# Shaping a minibinder for a bacterial aldolase

The target is 4-hydroxy-4-methyl-2-oxoglutarate aldolase, a bacterial enzyme, and its partner here is a 63-residue minibinder.

Target sequence: MKRLNTTDLCDDFILELKVATPIGFKDYGNRKSFYGKIVTLKVLENNPLIRKTLSEPGHGKVLVVDGSNSYRCALMGDNIAKLALKNGWEGVIIYGAIRDSVEIGKLDIGVKATHLIPIKSGKEELGEKNISLHFAGIEFIPDQYVYCDEDGIVVSRRNYG

Starting binder sequence: SRPSVFTPEEAAAIKAEIRALLRANGVNFSDEQIDELFEDYDEWYDKDGLSVKEFVEIFLFFQ

Modelled complex:
Amino acid sequence: MKRLNTTDLCDDFILELKVATPIGFKDYGNRKSFYGKIVTLKVLENNPLIRKTLSEPGHGKVLVVDGSNSYRCALMGDNIAKLALKNGWEGVIIYGAIRDSVEIGKLDIGVKATHLIPIKSGKEELGEKNISLHFAGIEFIPDQYVYCDEDGIVVSRRNYG
Amino acid sequence: SRPSVFTPEEAAAIKAEIRALLRANGVNFSDEQIDELFEDYDEWYDKDGLSVKEFVEIFLFFQ
């Protein structure tokens, strides 16, 4: 997969893009540049839907999770990140916490999250799939495309890959 | 040591399933190796609810 720089996309296609506000996302996965078709989840402090979604084939896709930026527990650790990598996911964007950052950093998958918390999430399966998400000043809409690198996150209806 | 989330009967069934899945993929582990792998699975299940099949597939993928 050829690298697509967010700076180049903005230079070339600024009228087609929505640019995320820099609200503190950091890169934790070893793949710093990644993009794909958006799949969405909205969950609060539980991860069964995240696990089940990442168990599906994920080639060319990025999972975007609205965890409401909760500081109480992590939604994903190294085991779930390994599941995502095995199933071909390009990356995961979590508006919320992850854990196992050292181990996740060894994996060739994109992982952006807003913070780290060492406490695991609940196991009760609650949440919403395939809805539009609203955070970082933009919308993440299912089946549109997200592009990520060290400089930021951008969303477009168009596949530039 | 941490307590297992499985009864001894459940643990034995899971170890047999792990061994069968590994053998189907050409991997033959000793009883000691199966016991060690079961300890990892027990933790993964407690943390994230992964199935035995998912766990073994991840193990094989990263080996």

The site on the target combines a helical surface, including R51, S55, N79, I80, K82, L83, L85 and K86, with loops carrying N47, R99, L107, K120 and K123. The starting binder meets it with its second helix, its third helix and the loop between them.

None of these binders has been made or assayed, so every structure and outcome is a prediction. Each round makes one or more changes to the working design, the best one so far, and is judged against it.

## The helices and their connecting loop

Round 1. What's the call on D46→P, E54→D and I58→S together: keep, cut or indifferent?

Result: Cut; predicted binding is far worse. In the starting binder, D46 forms salt bridges with target K120 and K123, E54 hydrogen-bonds to target S55, and I58 rests against target K82, L83 and K86. The variant cannot be placed reliably on the target. Proline may distort the helix, aspartate has less reach, and serine gives up nonpolar surface, but the blame cannot be divided.

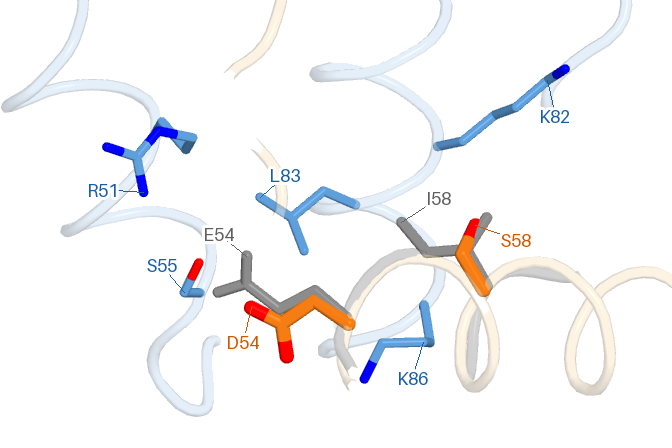
I58→S and E54→D, with the variant laid onto the earlier design's pose, showing old side chains in gray, new ones in orange and target R51, S55, K82, L83 and K86 in blue. These views use one predicted model apiece and draw its polar contacts as dashes; the text counts only contacts that most of the models share.

Round 2. Compared with the working design, does the L50→F version have better predicted binding?

Result: Yes, predicted binding improves, and F50 is carried forward. Leucine in this binder loop touches target R51 and L83. Phenylalanine keeps those partners and also reaches target N79 and I80. Its broad ring probably covers the patch more fully, outweighing losses nearby, such as the hydrogen bond from binder D48 to target N79.

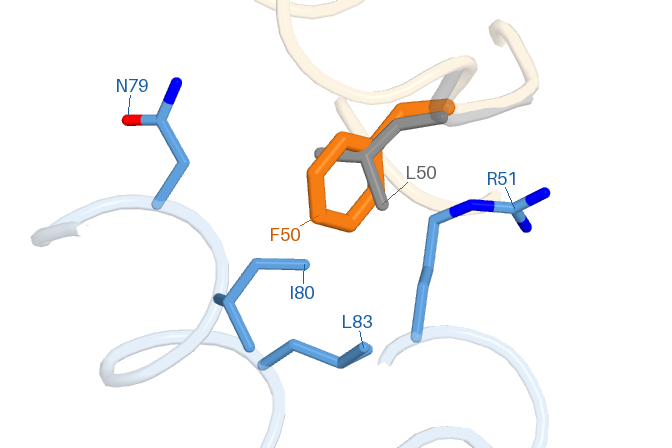
L50→F beside target R51, N79, I80 and L83.

Round 3. Is I58→A likely to make the binder stickier?

Result: No, it is predicted to be less sticky, so I58 stays. In the working design, this third-helix isoleucine lies against target L83 and K86, whereas alanine only grazes K86. A lone methyl group seems too small to cover the leucine.

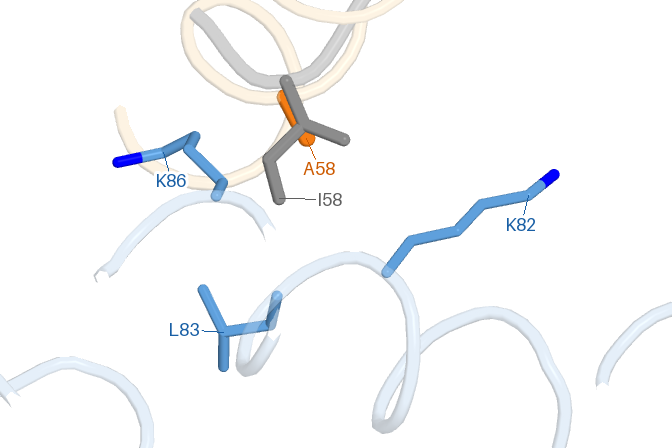
I58→A beside target K82, L83 and K86.

Round 4. What is the predicted effect of I58→Q on binding?

Result: Negative, and strongly so; the change is dropped. Where isoleucine meets target L83 and K86, the glutamine variant yields no dependable bound structure to inspect. A polar amide is plausibly a poor match for a surface made of leucine and the hydrocarbon stem of lysine.

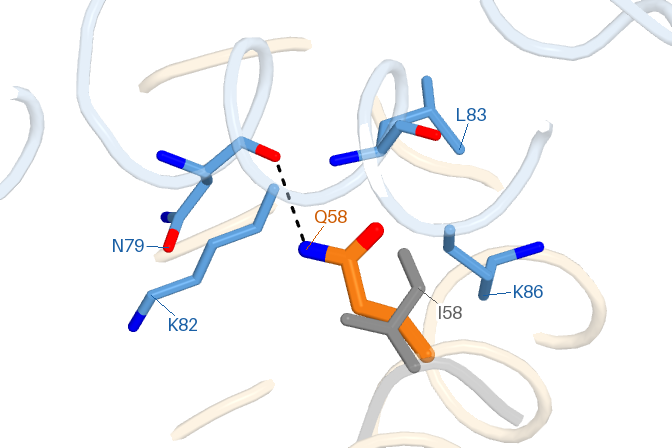
I58→Q with target N79, K82, L83 and K86.

Round 5. With D46→E, is predicted binding increased, decreased or unchanged?

Result: Essentially unchanged, so D46 stays. In the current model, this second-helix aspartate only brushes target K120 and K123. The longer glutamate forms salt bridges with them and a backbone hydrogen bond to K123. The contacts look better and do not explain the flat outcome.

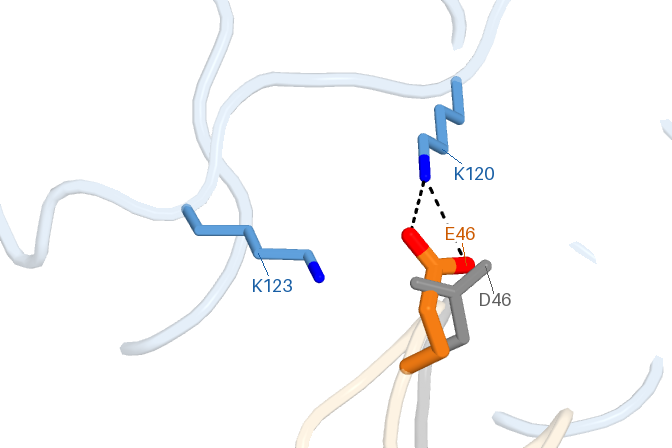
D46→E near target K120 and K123.

Round 6. Keep, cut or indifferent: where does I58→V land?

Result: Keep; predicted binding improves, and V58 joins the working design. Isoleucine contacts target L83 and K86, while valine sits against K82 and L83. Binder D48 also regains its hydrogen bond to target N79. Valine may let the helix settle more comfortably while retaining the branched, nonpolar surface that alanine and glutamine lack.

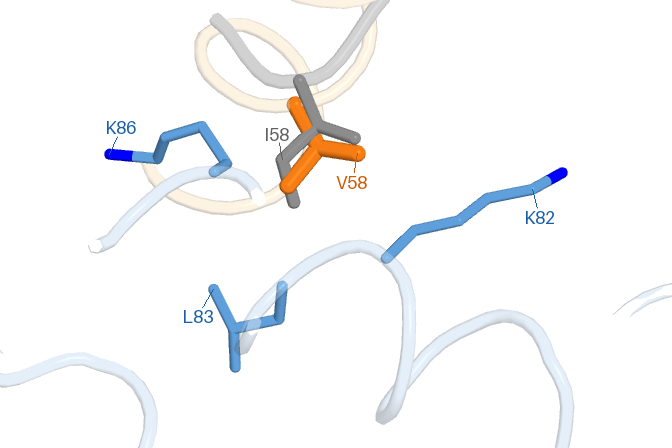
I58→V beside target K82, L83 and K86.

## Along the second and third helices

Round 7. Does the E39→A version improve on the working design?

Result: No, predicted binding is on a par, and E39 stays. Neither glutamate nor alanine at this second-helix position makes lasting contact with the target, which probably explains why removing the charge matters so little.

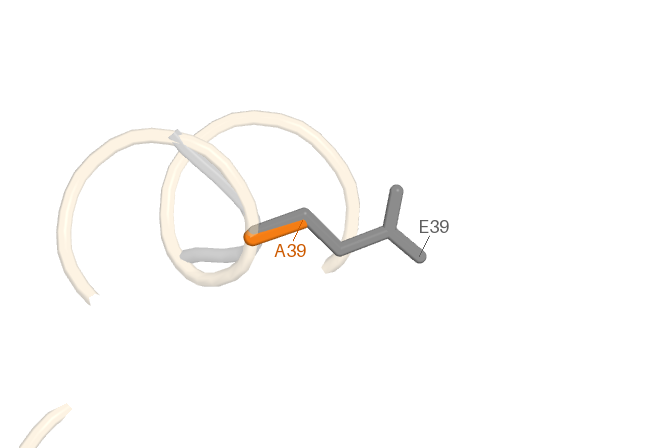
E39→A, with no target residue close enough to draw.

Round 8. Should we expect a stickier binder from K47→N?

Result: No, predicted binding is about the same, and the change is set aside. Binder K47, on the second helix, puts a positive charge near target R99. Asparagine removes that mismatch but only skims target R99, K120 and K123. Relieving the repulsion is apparently not enough by itself.

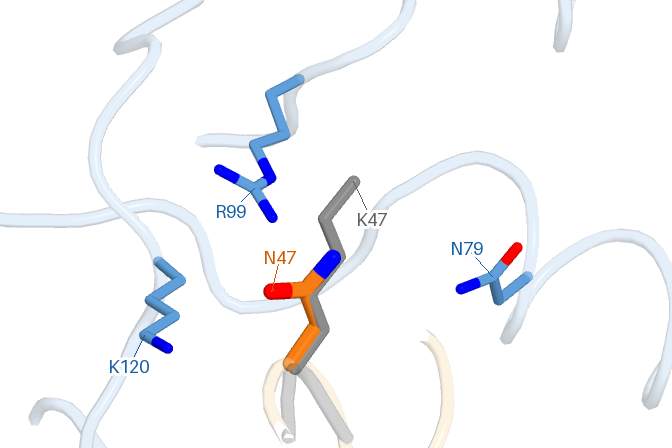
K47→N near target N79, R99 and K120.

Round 9. What verdict describes the predicted effect of F61→E?

Result: Negative, so F61 stays. This third-helix ring leans on target L85 and K86. Glutamate keeps only the K86 contact, and binder W44 loses touch with target K82. An acid beside a lysine sounds attractive, but no salt bridge appears, and nonpolar coverage seems more useful here.

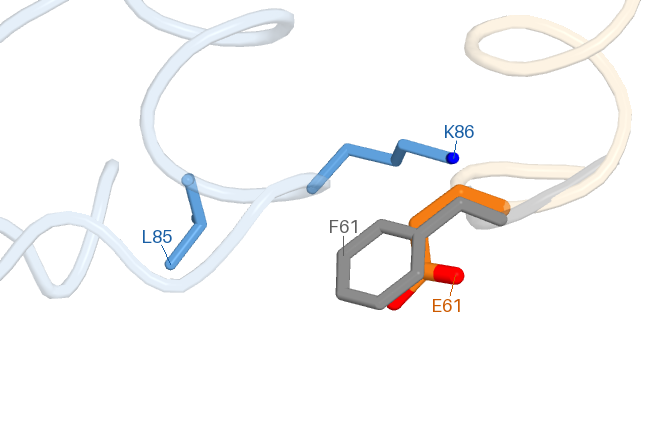
F61→E beside target L85 and K86.

Round 10. Does F59→W leave predicted binding increased, decreased or unchanged?

Result: Unchanged, and F59 is retained. Although it is next to V58 in the binder's third helix, neither ring makes steady contact with the target. Neighbors in a helix point about 100 degrees apart, so the extra bulk probably misses the interface.

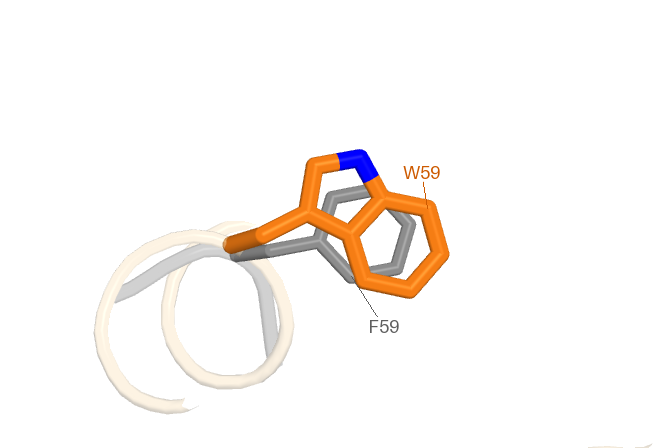
F59→W, with no target residue within drawing range.

Round 11. What's the call on W44→N: keep, cut or indifferent?

Result: Indifferent; predicted binding is flat, so W44 stays. The second-helix tryptophan hydrogen-bonds to target N79 and lies against N79 and K82. Asparagine hardly reaches N79, and binder V58 loses its contact with target K82. These losses do not explain the tie, but they caution against assuming that a large interface residue is essential.

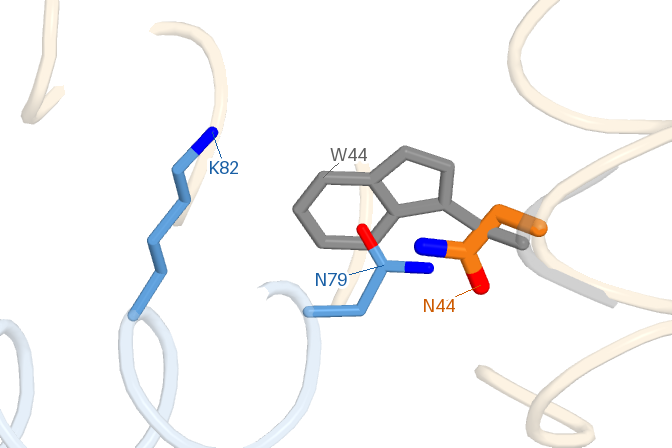
W44→N beside target N79 and K82.

## Around the target's arginines and lysines

Round 12. Compared with the working design, does a version with P8→E, K47→D and E57→D improve binding?

Result: Yes, predicted binding improves, and all three changes are carried forward. Binder position 47 trades a like charge near target R99 for salt bridges with R99 and K120. Position 8, in the first helix, has no steady target contact either way, and position 57, in the third, gives up its salt bridge with target K86. The charge reversal is the most plausible contributor, though this round does not isolate it.

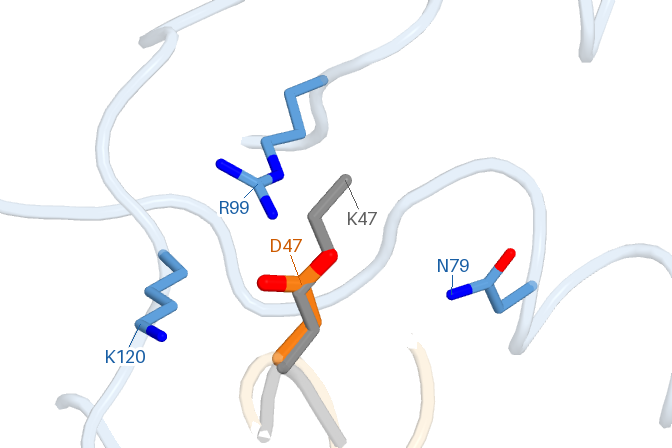
K47→D near target N79, R99 and K120.

Round 13. Is D48→E likely to make the binder stickier?

Result: No, it is predicted to be less sticky, and D48 stays. At the end of the second helix, aspartate hydrogen-bonds to target N47 and N79, makes a backbone hydrogen bond to R51 and touches I80. Glutamate preserves everything except the bond to target N47. With the charge unchanged, the extra methylene probably spoils a close geometric fit.

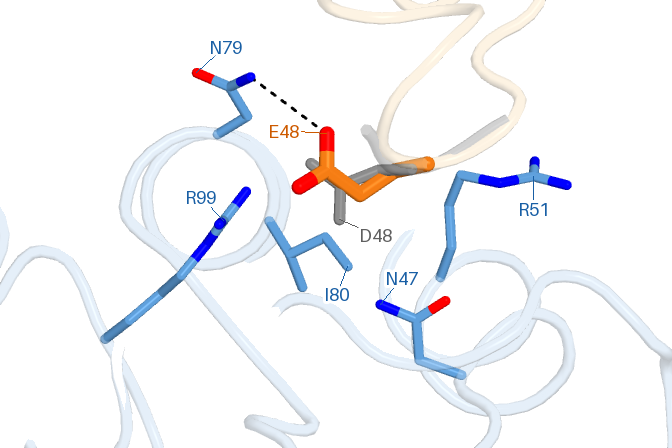
D48→E among target N47, R51, N79, I80 and R99.

Round 14. How do S1→Q, I18→M and S51→T together affect predicted binding?

Result: Neutral, and none is adopted. Binder positions 1, at the chain's start, and 18, in the first helix, have no lasting target contact before or after. In the connecting loop, serine and threonine alike only graze target R51, so the interface sees little difference.

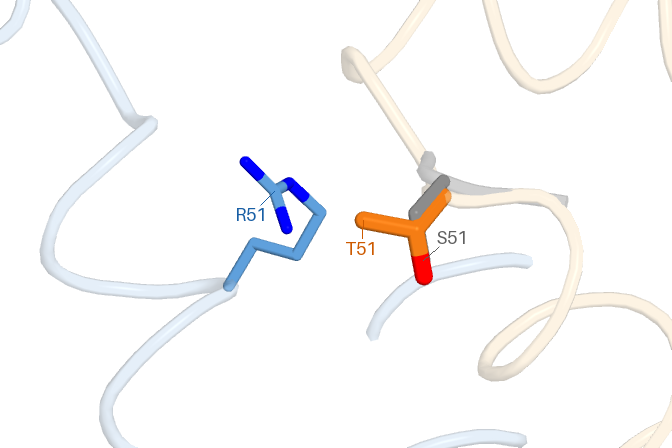
Binder S51→T near target R51.

Round 15. How would you classify predicted binding after W44→Y, D47→Q and E54→L: increased, decreased or unchanged?

Result: Greatly decreased, so all three are dropped. Binder Y44 still hydrogen-bonds to target N79, but it and V58 lose contact with target K82. Binder Q47 offers a hydrogen bond to target R99 in place of salt bridges with R99 and K120. On the third helix, L54 touches target R51 and L83 but forfeits glutamate's salt bridge with R51 and hydrogen bond to S55. Stripping acids from such a basic site is a likely cause, though their separate costs are unknown.

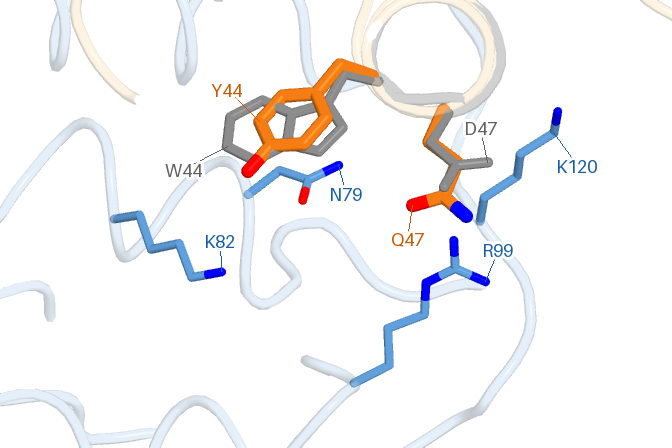
D47→Q and W44→Y with target N79, K82, R99 and K120.

Round 16. Keep, cut or indifferent: what about D47→W?

Result: Cut; predicted binding worsens. Tryptophan spreads over target N47, A74, M76, G77, R99 and K120 and hydrogen-bonds to S121. However, aspartate's salt bridges disappear, as does the backbone hydrogen bond between binder D46 and target K120. Complementary charge seems to be worth more here than a wider footprint.

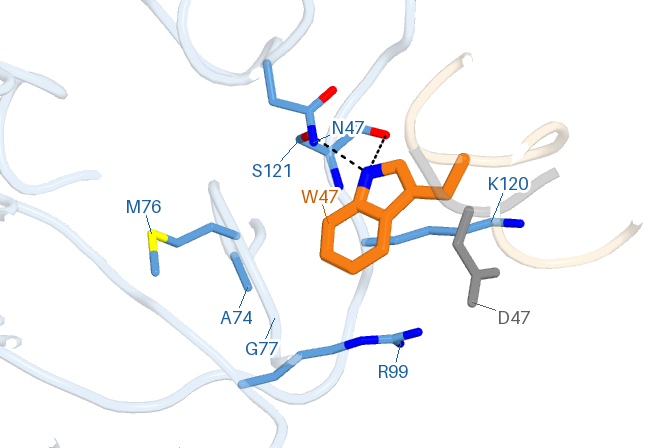
D47→W among target N47, A74, M76, G77, R99, K120 and S121.

Round 17. Does a version with D47→K, F50→L and S51→I improve on the working design?

Result: No, predicted binding declines sharply, and the set is discarded. Binder K47 replaces the salt bridges with a like charge near target R99, although it makes a backbone hydrogen bond to K123. Binder L50 keeps target R51 but loses N79, I80 and L83, while I51 loses serine's faint contact with target R51. The drop fits the earlier rounds at positions 47 and 50, without singling out any change.

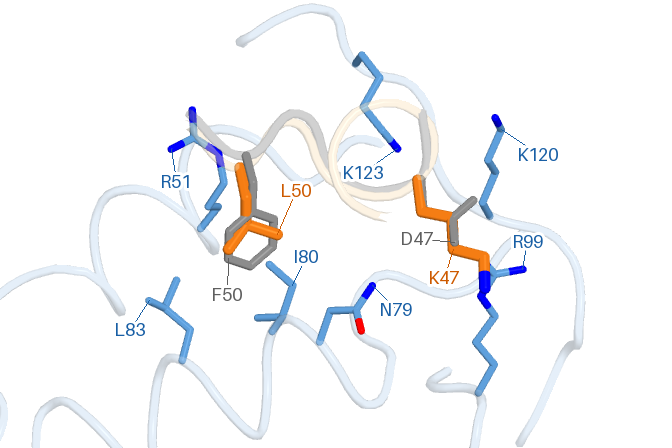
D47→K and F50→L with target R51, N79, I80, L83, R99, K120 and K123.

## The third helix and the loop before it

Round 18. Would D57→E make for a stickier binder?

Result: No, predicted binding is about the same, so D57 stays. Aspartate scarcely reaches target K86, and glutamate restores the salt bridge. The pairing may gain little because water competes for both charges and flexible side chains must be held still.

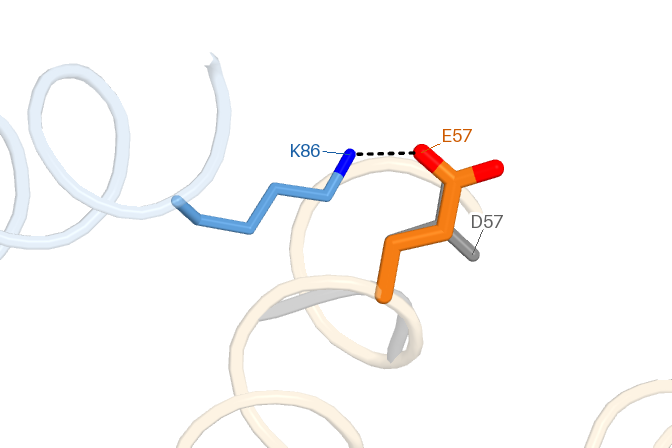
D57→E beside target K86.

Round 19. What is the predicted effect of G49→Q, E54→Y and F62→Y together?

Result: Negative, by a wide margin, and none is kept. In the working design, loop residue G49 makes a backbone hydrogen bond to target R51, E54 engages target R51 and S55, and F62 nestles against target K82, L85 and L107. The variant has no trustworthy bound arrangement. A strained loop, a lost charge or a hydroxyl on a nonpolar patch could each contribute.

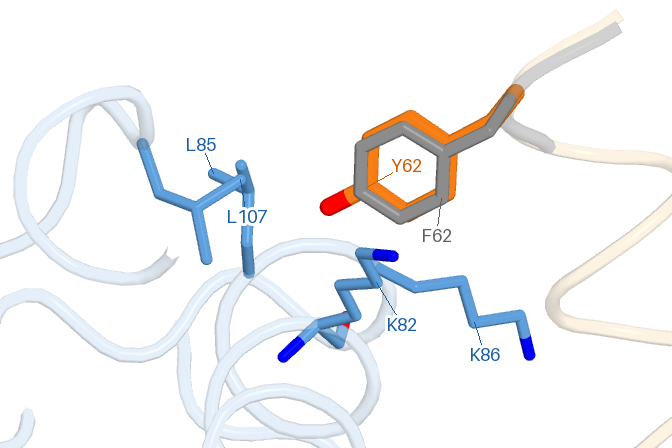
F62→Y, with the variant laid onto the earlier design's pose, near target K82, L85, K86 and L107.

## The whole interface

The best design is the one from round 12, carrying P8→E, K47→D, L50→F, E57→D and I58→V. It is predicted to bind far better than the start, and its interface is modeled with confidence.

Final binder sequence: SRPSVFTEEEAAAIKAEIRALLRANGVNFSDEQIDELFEDYDEWYDDDGFSVKEFVDVFLFFQ

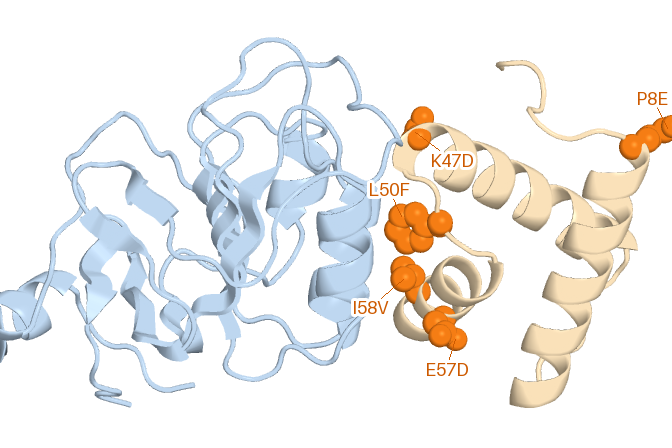
The final complex, with the target in pale blue, the binder in pale orange and side chains that differ from the start as orange spheres.

The predictions favor well-fitted nonpolar side chains around target I80 and L83. Phenylalanine at binder position 50 and valine at 58 each help as single changes, while alanine and especially glutamine at 58 hurt. Binder F61 does better than glutamate near target L85 and K86. Binder F62 extends the packing to target L107, though it is never changed alone.

They also favor well-placed acids. Binder D47 faces target R99 and K120, and binder D48, better than the longer glutamate, hydrogen-bonds to target N47 and N79. Binder E54 and G49 engage target R51 and look worth preserving, although that evidence comes from combined changes.

The single changes tried at binder positions 39, 44, 46, 57 and 59 make little predicted difference, even when they add a salt bridge. What the predictions warn against is putting polar side chains on the nonpolar patch, lengthening D48, or trading the charge of D47 for bulk.